The starting design was a helical minibinder of 64 residues that lay with its first and third helices against a bacterial pyridoxal phosphate homeostasis protein.

Target sequence: MSVADNLARIKETIGNRPVKLIAVTKSAKPAQIEEAYSSGVTEFGESRVQDVLAKMKVLPPPVVNNSKWHFIGHLQTNKVKQAIGKFALIHSVDSLRLAQEISKVATSRELIQPVLLQVKVMEDADKTGFTPDELRAQFAQIKNLPGLTIEGLMTITPLTEDKQVWQKCFDGLRDLRDELEKTFDVNLRELSMGMSTDWQDAIKCGATMVRIGSAIFKE

Starting design: SVSRALYRQAFFLIRQYRRGGNPRALRREYEALAAGLSPRDRRRFERLYRRLMRQLRRNRRRRQ

Folding the sequences together gives this model.
Amino acid sequence: MSVADNLARIKETIGNRPVKLIAVTKSAKPAQIEEAYSSGVTEFGESRVQDVLAKMKVLPPPVVNNSKWHFIGHLQTNKVKQAIGKFALIHSVDSLRLAQEISKVATSRELIQPVLLQVKVMEDADKTGFTPDELRAQFAQIKNLPGLTIEGLMTITPLTEDKQVWQKCFDGLRDLRDELEKTFDVNLRELSMGMSTDWQDAIKCGATMVRIGSAIFKE
Amino acid sequence: SVSRALYRQAFFLIRQYRRGGNPRALRREYEALAAGLSPRDRRRFERLYRRLMRQLRRNRRRRQ
């Protein structure tokens, strides 16, 4: 199946639901990214700062400049200076320290960096993210940092085939988002959750962004 | 530094605007912050606020 064929199927399944498809390009060749763009995709997700910078050099300028680039992988604090100004949204803010570094760099460059806060909803030693309790305790401090705007939350589900675990994870993120909105009187519209294996279940639980890679680019 | 302080003042208003704050209250806050600045710092603050507001509005349009 071509990239275009895969996208047509995914878009048909999404239908009219208000969900943003983020095409994850970590394993995509430049020609496949161009095919996705020609098929109407303007939201791309990358996990490594150096990889996205390299792709931006070889892709046609319209593809780079007319698209929103999302950072969805682990962002080391020493890579923040390279990332700020390159991404429409950083999904993977997983600690107060990282939020503070983003704030510092964005402030010094007189920019606003939109972010999502990454939450480890389920106990999983292999995933990064705020625990729900850490985020409850630290949200006021993060909310008050200059230079960034918190647009919502992000999570990565545990590696499992158990749909009940997926649903608990997705429901948990949505419920935490709702709680934080009420507690702090803020608008946290975005729920970035759901990937190639579970994105349809994530949509049913209120995902506003899904991050799909292999289901698009594996031919 | 003065530059960082001006950014923080401008960003405070950006955050209140993003929350859907009352336009009259936001204008009063803007005027109060500007009035406490030297003429040079006021001009810098005003340019900075306009630039950040344009960025915020562009971000919202692309998202919608």

On binder helix 1, Tyr7, Arg8, Phe11, Arg15 and Arg18 followed the target segment from Asn144 to Glu151, with the two aromatic residues also reaching the target's Glu110–Ile112 loop. Helix 3 ran along that loop and continued toward target Lys68 and Glu151. All structures and outcomes described here were predicted by a model, and none was tested experimentally. Each step was compared with the reference, the best design up to that point.

Step 1 made the replacements Tyr7Thr/Arg8Thr/Arg18His. Tyr7 had rested against target Thr107, Glu110 and Gly147 and hydrogen-bonded to the Leu111 backbone, while Arg8 had touched target Pro146. Arg18 had contacted target Thr149, the Ile150 backbone and, through a salt bridge, Glu151. The variant ranked far worse and could not be placed reliably on the target. The shorter side chains probably fell short of these partners, although their separate effects were unresolved.

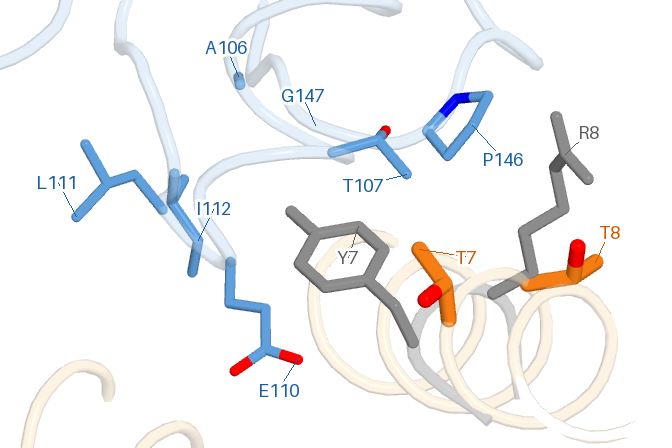
Tyr7Thr/Arg8Thr overlaid on the reference pose near target Thr107, Glu110 and Pro146, with old side chains in gray, new ones in orange and target residues in blue. Only one of the repeated predictions is pictured each time, with dashes for its possible hydrogen bonds; the text counts only contacts that most of the models share.

Step 2 made Tyr7Arg alone, exchanging the ring that lay between target Glu110 and Gly147 for a flexible, positive side chain. It ranked far worse, with no dependable pose. Arginine could in principle pair with the glutamate, but charge apparently did not substitute for tyrosine's packing and backbone hydrogen bond.

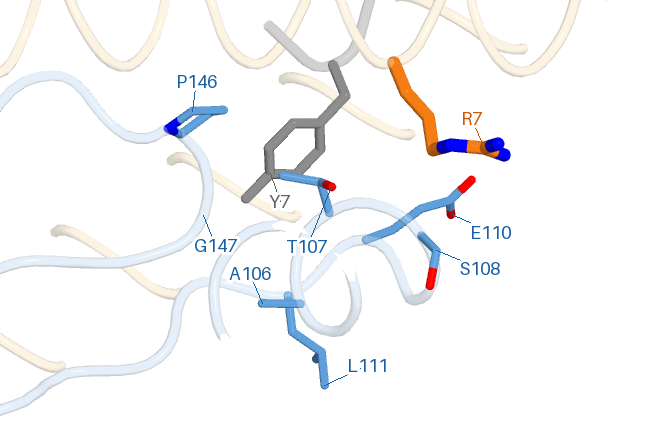
Tyr7Arg beside target Thr107, Glu110, Leu111 and Gly147.

In step 3, Asn59Gln lengthened a helix 3 amide that had only grazed target Lys68 and Pro114. The ranking was essentially unchanged, and the replacement was not kept. Glutamine settled against Pro114, a gain that seemed too small to matter.

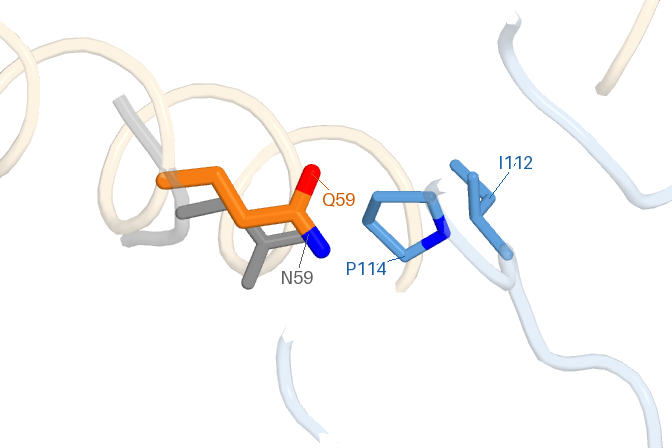
Asn59Gln with target Ile112 and Pro114.

Step 4 combined Arg19Ala/Arg51Lys/Leu52Ser. Arg19 had sat near the like charge of target Lys143, Arg51 had formed a salt bridge and a backbone hydrogen bond with target Glu110, and Leu52 had covered target Leu111 and Ile112. This combination ranked far worse, and its placement was uncertain. Any relief of repulsion may have been outweighed by losing leucine's nonpolar surface or arginine's hydrogen-bonding geometry at position 51.

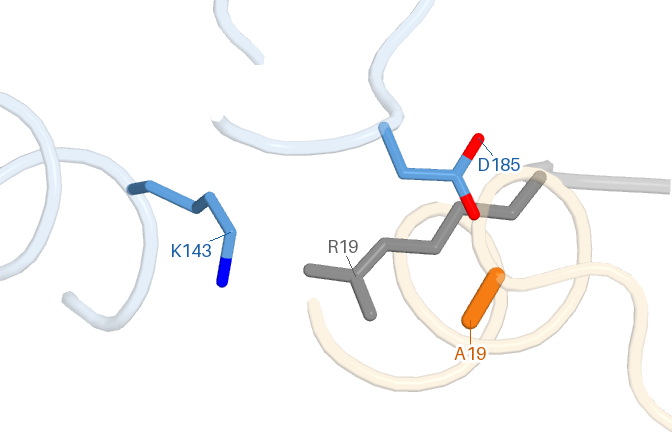
Arg19Ala overlaid on the reference pose near target Lys143 and Asp185.

Step 5 introduced Arg8Val/Arg15Gln/Gln64Arg. Arg8 had leaned on target Pro146, Arg15 had lain against target Asn144 and hydrogen-bonded to its backbone, and Gln64 had no regular partner. The result ranked far worse, and no reliable complex emerged. Loss of the Arg15 hydrogen bond was a plausible cause, but that replacement was not isolated.

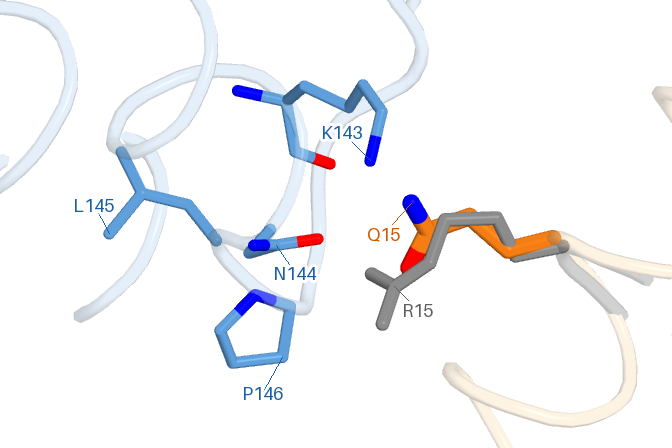
Arg15Gln overlaid on the reference pose beside target Lys143, Asn144 and Pro146.

In step 6, Arg63Leu replaced a residue at the end of helix 3 that had rested against target Glu151. The design ranked better and became the reference. Leu63 kept that contact, added target Leu89 and hydrogen-bonded through its backbone to target Lys20, while binder Asn59 settled against target Pro114. A compact nonpolar side chain probably suited the surface offered by Leu89.

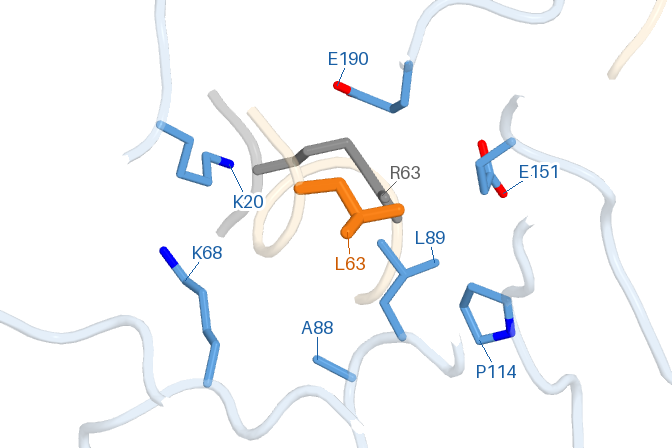
Arg63Leu among target Lys20, Leu89 and Glu151.

Step 7 made Phe11Val/Arg18Thr/Asn59Phe. Phe11 had packed against target Ile112, Pro146 and Gly147, and Arg18 had engaged target Thr149, Ile150 and Glu151. Asn59 had touched target Pro114 and hydrogen-bonded to the Ile112 backbone. The variant ranked far worse. In a shifted pose, Val11 retained only Ile112 and Thr18 merely brushed target Asn187, whereas Phe59 reached target Lys68, Ala88, Leu89 and Glu151. New contacts there and elsewhere apparently could not offset the losses along helix 1.

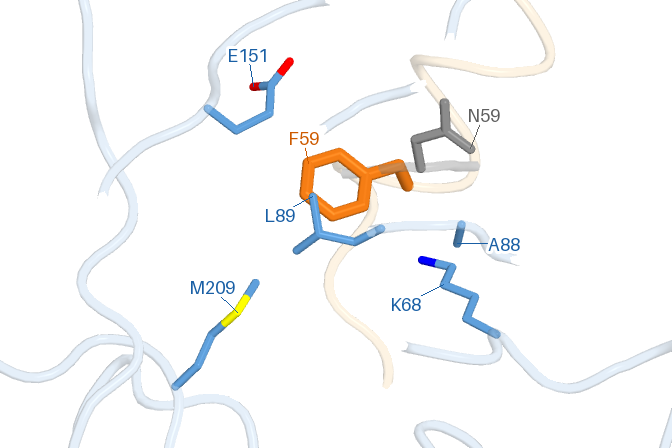
Asn59Phe near target Lys68, Ala88, Leu89 and Glu151, with the old binder overlaid on the new pose.

Step 8, Arg19Trp, put a large ring at a position that had no persistent target contact in the current reference. It ranked far worse and lacked a trustworthy pose. The contacts did not explain this result, although tryptophan's bulk may have been hard to accommodate at the edge of the interface.

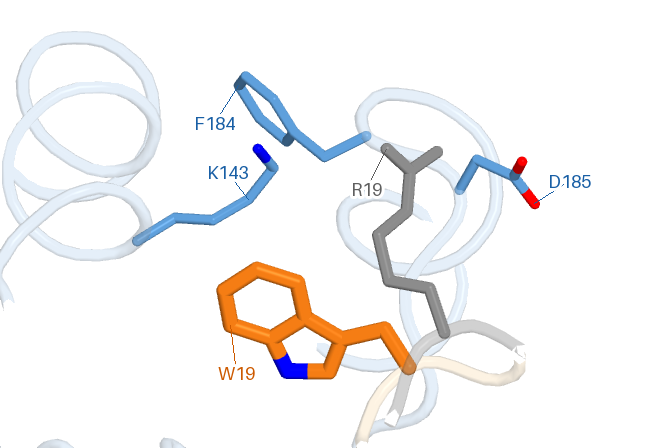
Arg19Trp overlaid on the reference pose near target Lys143, Phe184 and Asp185.

In step 9, Phe11His changed only the ring lying on target Ile112, Pro146 and Gly147. The design ranked far worse, and its position on the target became uncertain. Histidine is also flat and aromatic, but it is smaller and more polar, which probably made it a poor match for this nonpolar patch.

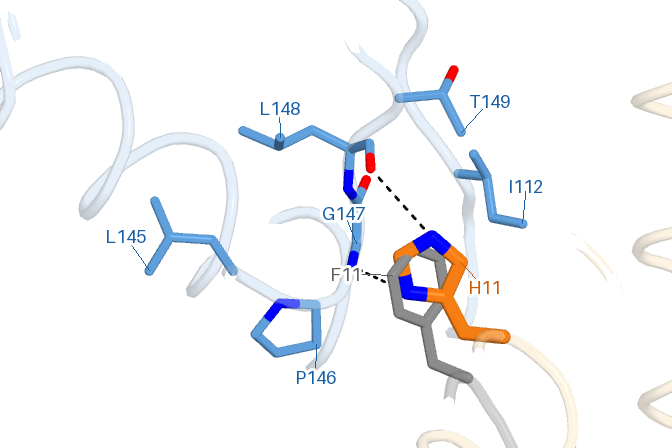
Phe11His with target Ile112, Pro146, Gly147 and Thr149.

Step 10 combined Ser3Arg/Ala32Arg/Arg62Ala. Neither Ser3 nor Ala32, on helix 2, had a steady partner, while Arg62 had touched target Lys68 and hydrogen-bonded to it through the binder backbone. This variant ranked better, and all three replacements were carried forward. Arg3 formed a salt bridge with target Glu110, and Arg32 stayed clear of the interface. Ala62 still touched Lys68, but its backbone now bonded to target Lys20. The added charge pair was a plausible contributor, though no single replacement could be credited.

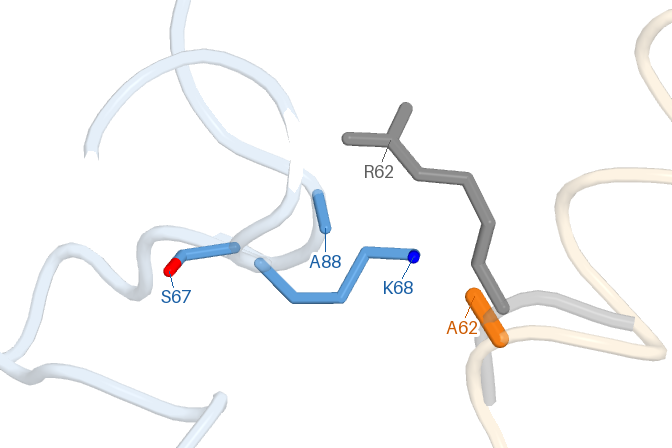
Arg62Ala beside target Ser67, Lys68 and Ala88.

Step 11, Leu63Arg, restored the original residue where leucine had packed against target Leu89 and Glu151. The reversion ranked worse, so leucine stayed. Arg63 contacted target Glu190 and formed a salt bridge with Glu151, but it lost Leu89. Together with step 6, this suggested that nonpolar packing was worth more here than a charge pair, whose partners must give up favorable interactions with water.

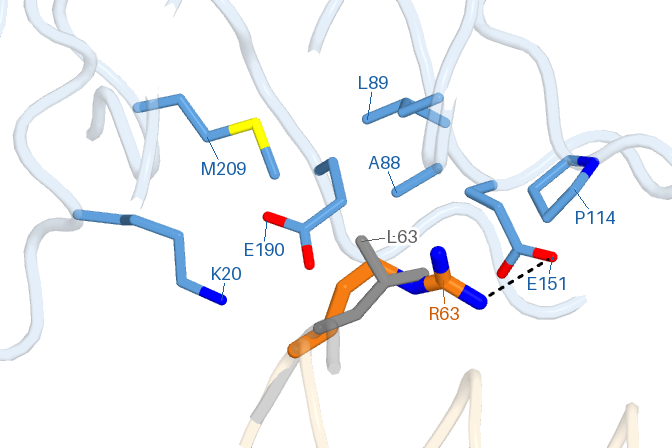
Leu63Arg among target Leu89, Glu151 and Glu190.

In step 12, Leu56Ala trimmed a helix 3 side chain that had only skimmed target Ile112. The variant ranked about level with the reference and was not adopted. Alanine kept the marginal contact, and binder Phe11, Ile14 and Arg51 gained packing against target Thr149, Ile112 and Glu110, respectively. Leucine's bulk seemed dispensable here.

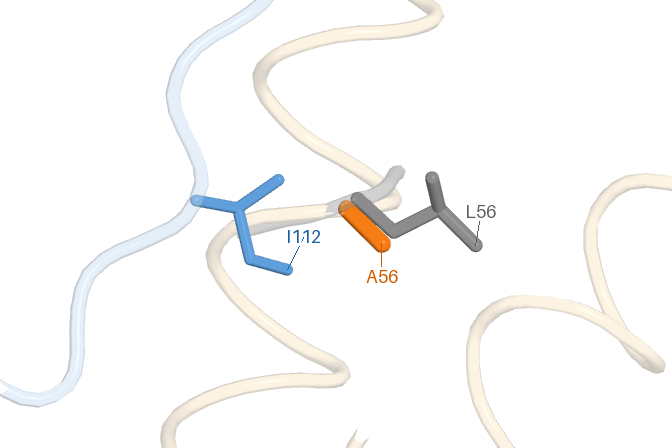
Leu56Ala next to target Ile112.

Step 13, Arg40Ala, removed a charge from a part of helix 3 with no lasting target contact. The ranking hardly moved, and the reference was retained. Ala40 had no partner either, consistent with a position outside the interface.

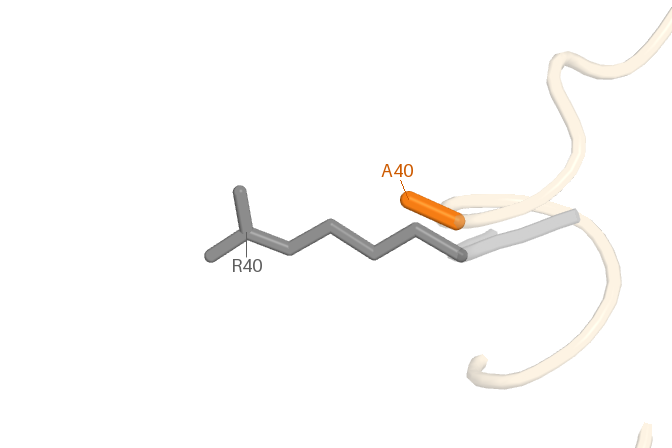
Arg40Ala, with no target residue close enough to be drawn.

Step 14 made Arg19Asn, at the helix 1 position where arginine still lacked a regular partner. The two designs ranked about the same, so Arg19 remained. Asn19 lightly touched target Val186, and binder Arg18 gained a hydrogen bond to the backbone of target Asn187. Position 19 thus appeared not to need a positive charge, accepting a small polar residue although it had not accepted tryptophan.

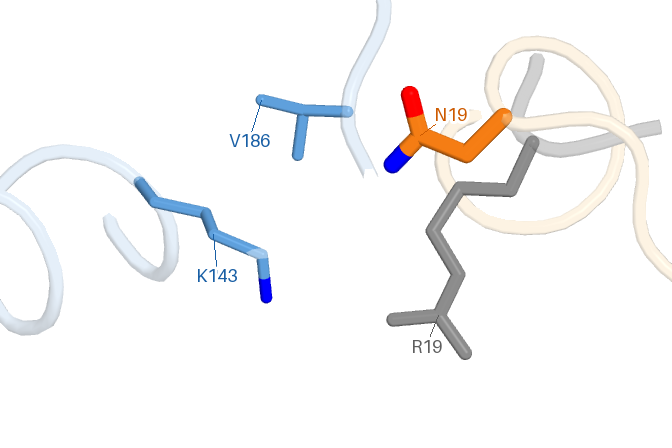
Arg19Asn near target Lys143 and Val186.

Step 15 introduced Phe11Ile/Ile14Val/Leu63Arg. Phe11 had covered target Ile112, Pro146 and Gly147, Ile14 had grazed target Ile112, and Leu63 had lain on target Leu89 and Glu151. The combination ranked far worse and gave no reliable pose. Leu63Arg alone had cost less, which implicated the helix 1 replacements as well. Given step 9, loss of the phenyl ring was the likelier cause, since branched isoleucine cannot reproduce its broad face.

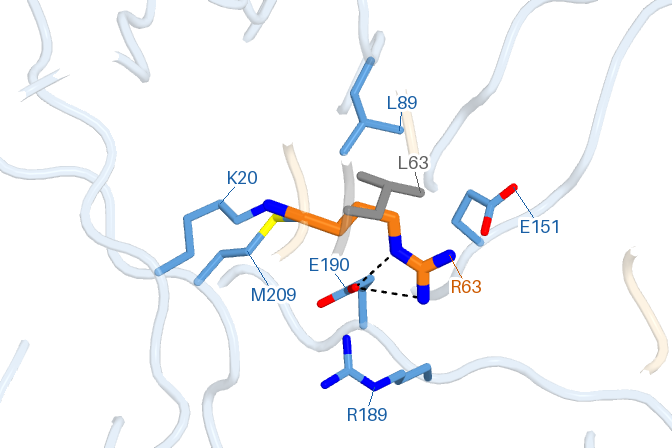
Leu63Arg with target Lys20, Leu89, Glu151 and Glu190.

In step 16, Arg8Ile replaced a side chain that by then made only slight contact with target Pro146. No clear change in rank followed, and the reference stood. Ile8 packed against Pro146, and binder Phe12 reached target Asn144 and Pro146. Binder Arg15 lost its packing on Asn144 but gained a hydrogen bond to the backbone of target Lys143. Arginine therefore seemed unnecessary at position 8, pointing toward the other replacements in steps 1 and 5, although threonine and valine were never tried alone.

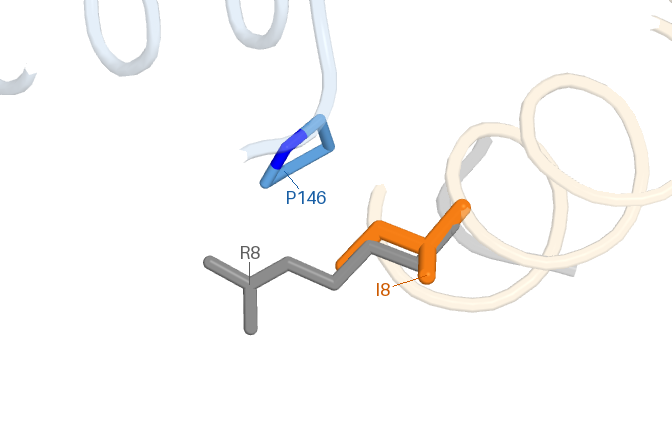
Arg8Ile beside target Pro146.

Step 17, Tyr7His, placed a smaller ring where tyrosine had contacted target Thr107, Glu110 and Gly147 and hydrogen-bonded to the Leu111 backbone. It ranked far worse. His7 touched Glu110 and hydrogen-bonded to it but lost the other partners, while binder Phe11 picked up Thr107. As with arginine in step 2, the substitute probably lacked the combination of ring and hydroxyl that let tyrosine bridge the two target loops.

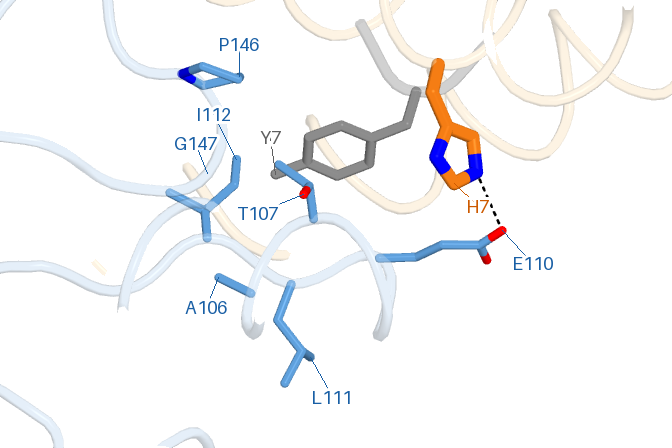
Tyr7His among target Thr107, Glu110, Leu111 and Gly147.

The best design was the reference established in step 10, carrying Ser3Arg/Ala32Arg/Arg62Ala/Arg63Leu. It ranked far better than the starting design, and its interface was predicted with confidence.

Final design: SVRRALYRQAFFLIRQYRRGGNPRALRREYERLAAGLSPRDRRRFERLYRRLMRQLRRNRRALQ

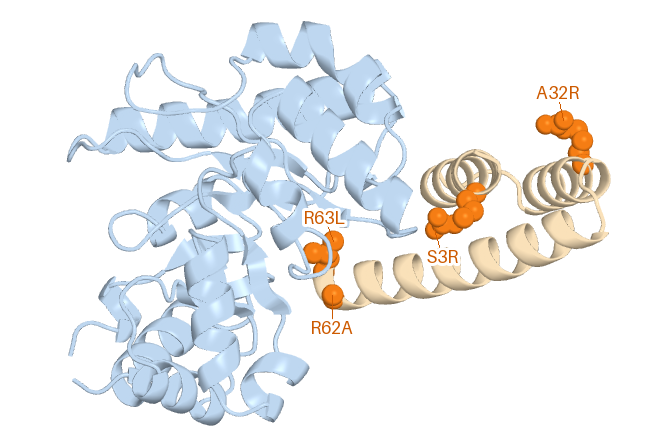
The final complex, with the target in pale blue, the binder in pale orange and the side chains that differ from the start as orange spheres.

Against this target, the predictions favored two aromatic anchors on binder helix 1: tyrosine at position 7, reaching the backbone of target Leu111, and phenylalanine at position 11, covering target Ile112, Pro146 and Gly147. They also favored leucine over arginine at position 63, against target Leu89. In the best design, binder Arg3 and Arg51 paired with target Glu110, Leu52 covered target Ile112, and a small Ala62 sat beside target Lys68. Binder Arg15 and Arg18 reached the target backbone at Asn144 and Ile150, with Arg18 also pairing with target Glu151. These supporting positions were changed only in combinations, so their individual requirements remained less certain.

The predictions disfavored smaller or charged substitutes at position 7, histidine at position 11, tryptophan at position 19, and every combination that shortened Phe11, Arg15, Arg18 or Leu52. The single replacements tried at positions 8, 40, 56 and 59, and asparagine at 19, made little difference even when they added contacts. Overall, the models favored keeping the aromatic anchors and their neighboring hydrogen bonds intact while adding nonpolar packing at the end of helix 3.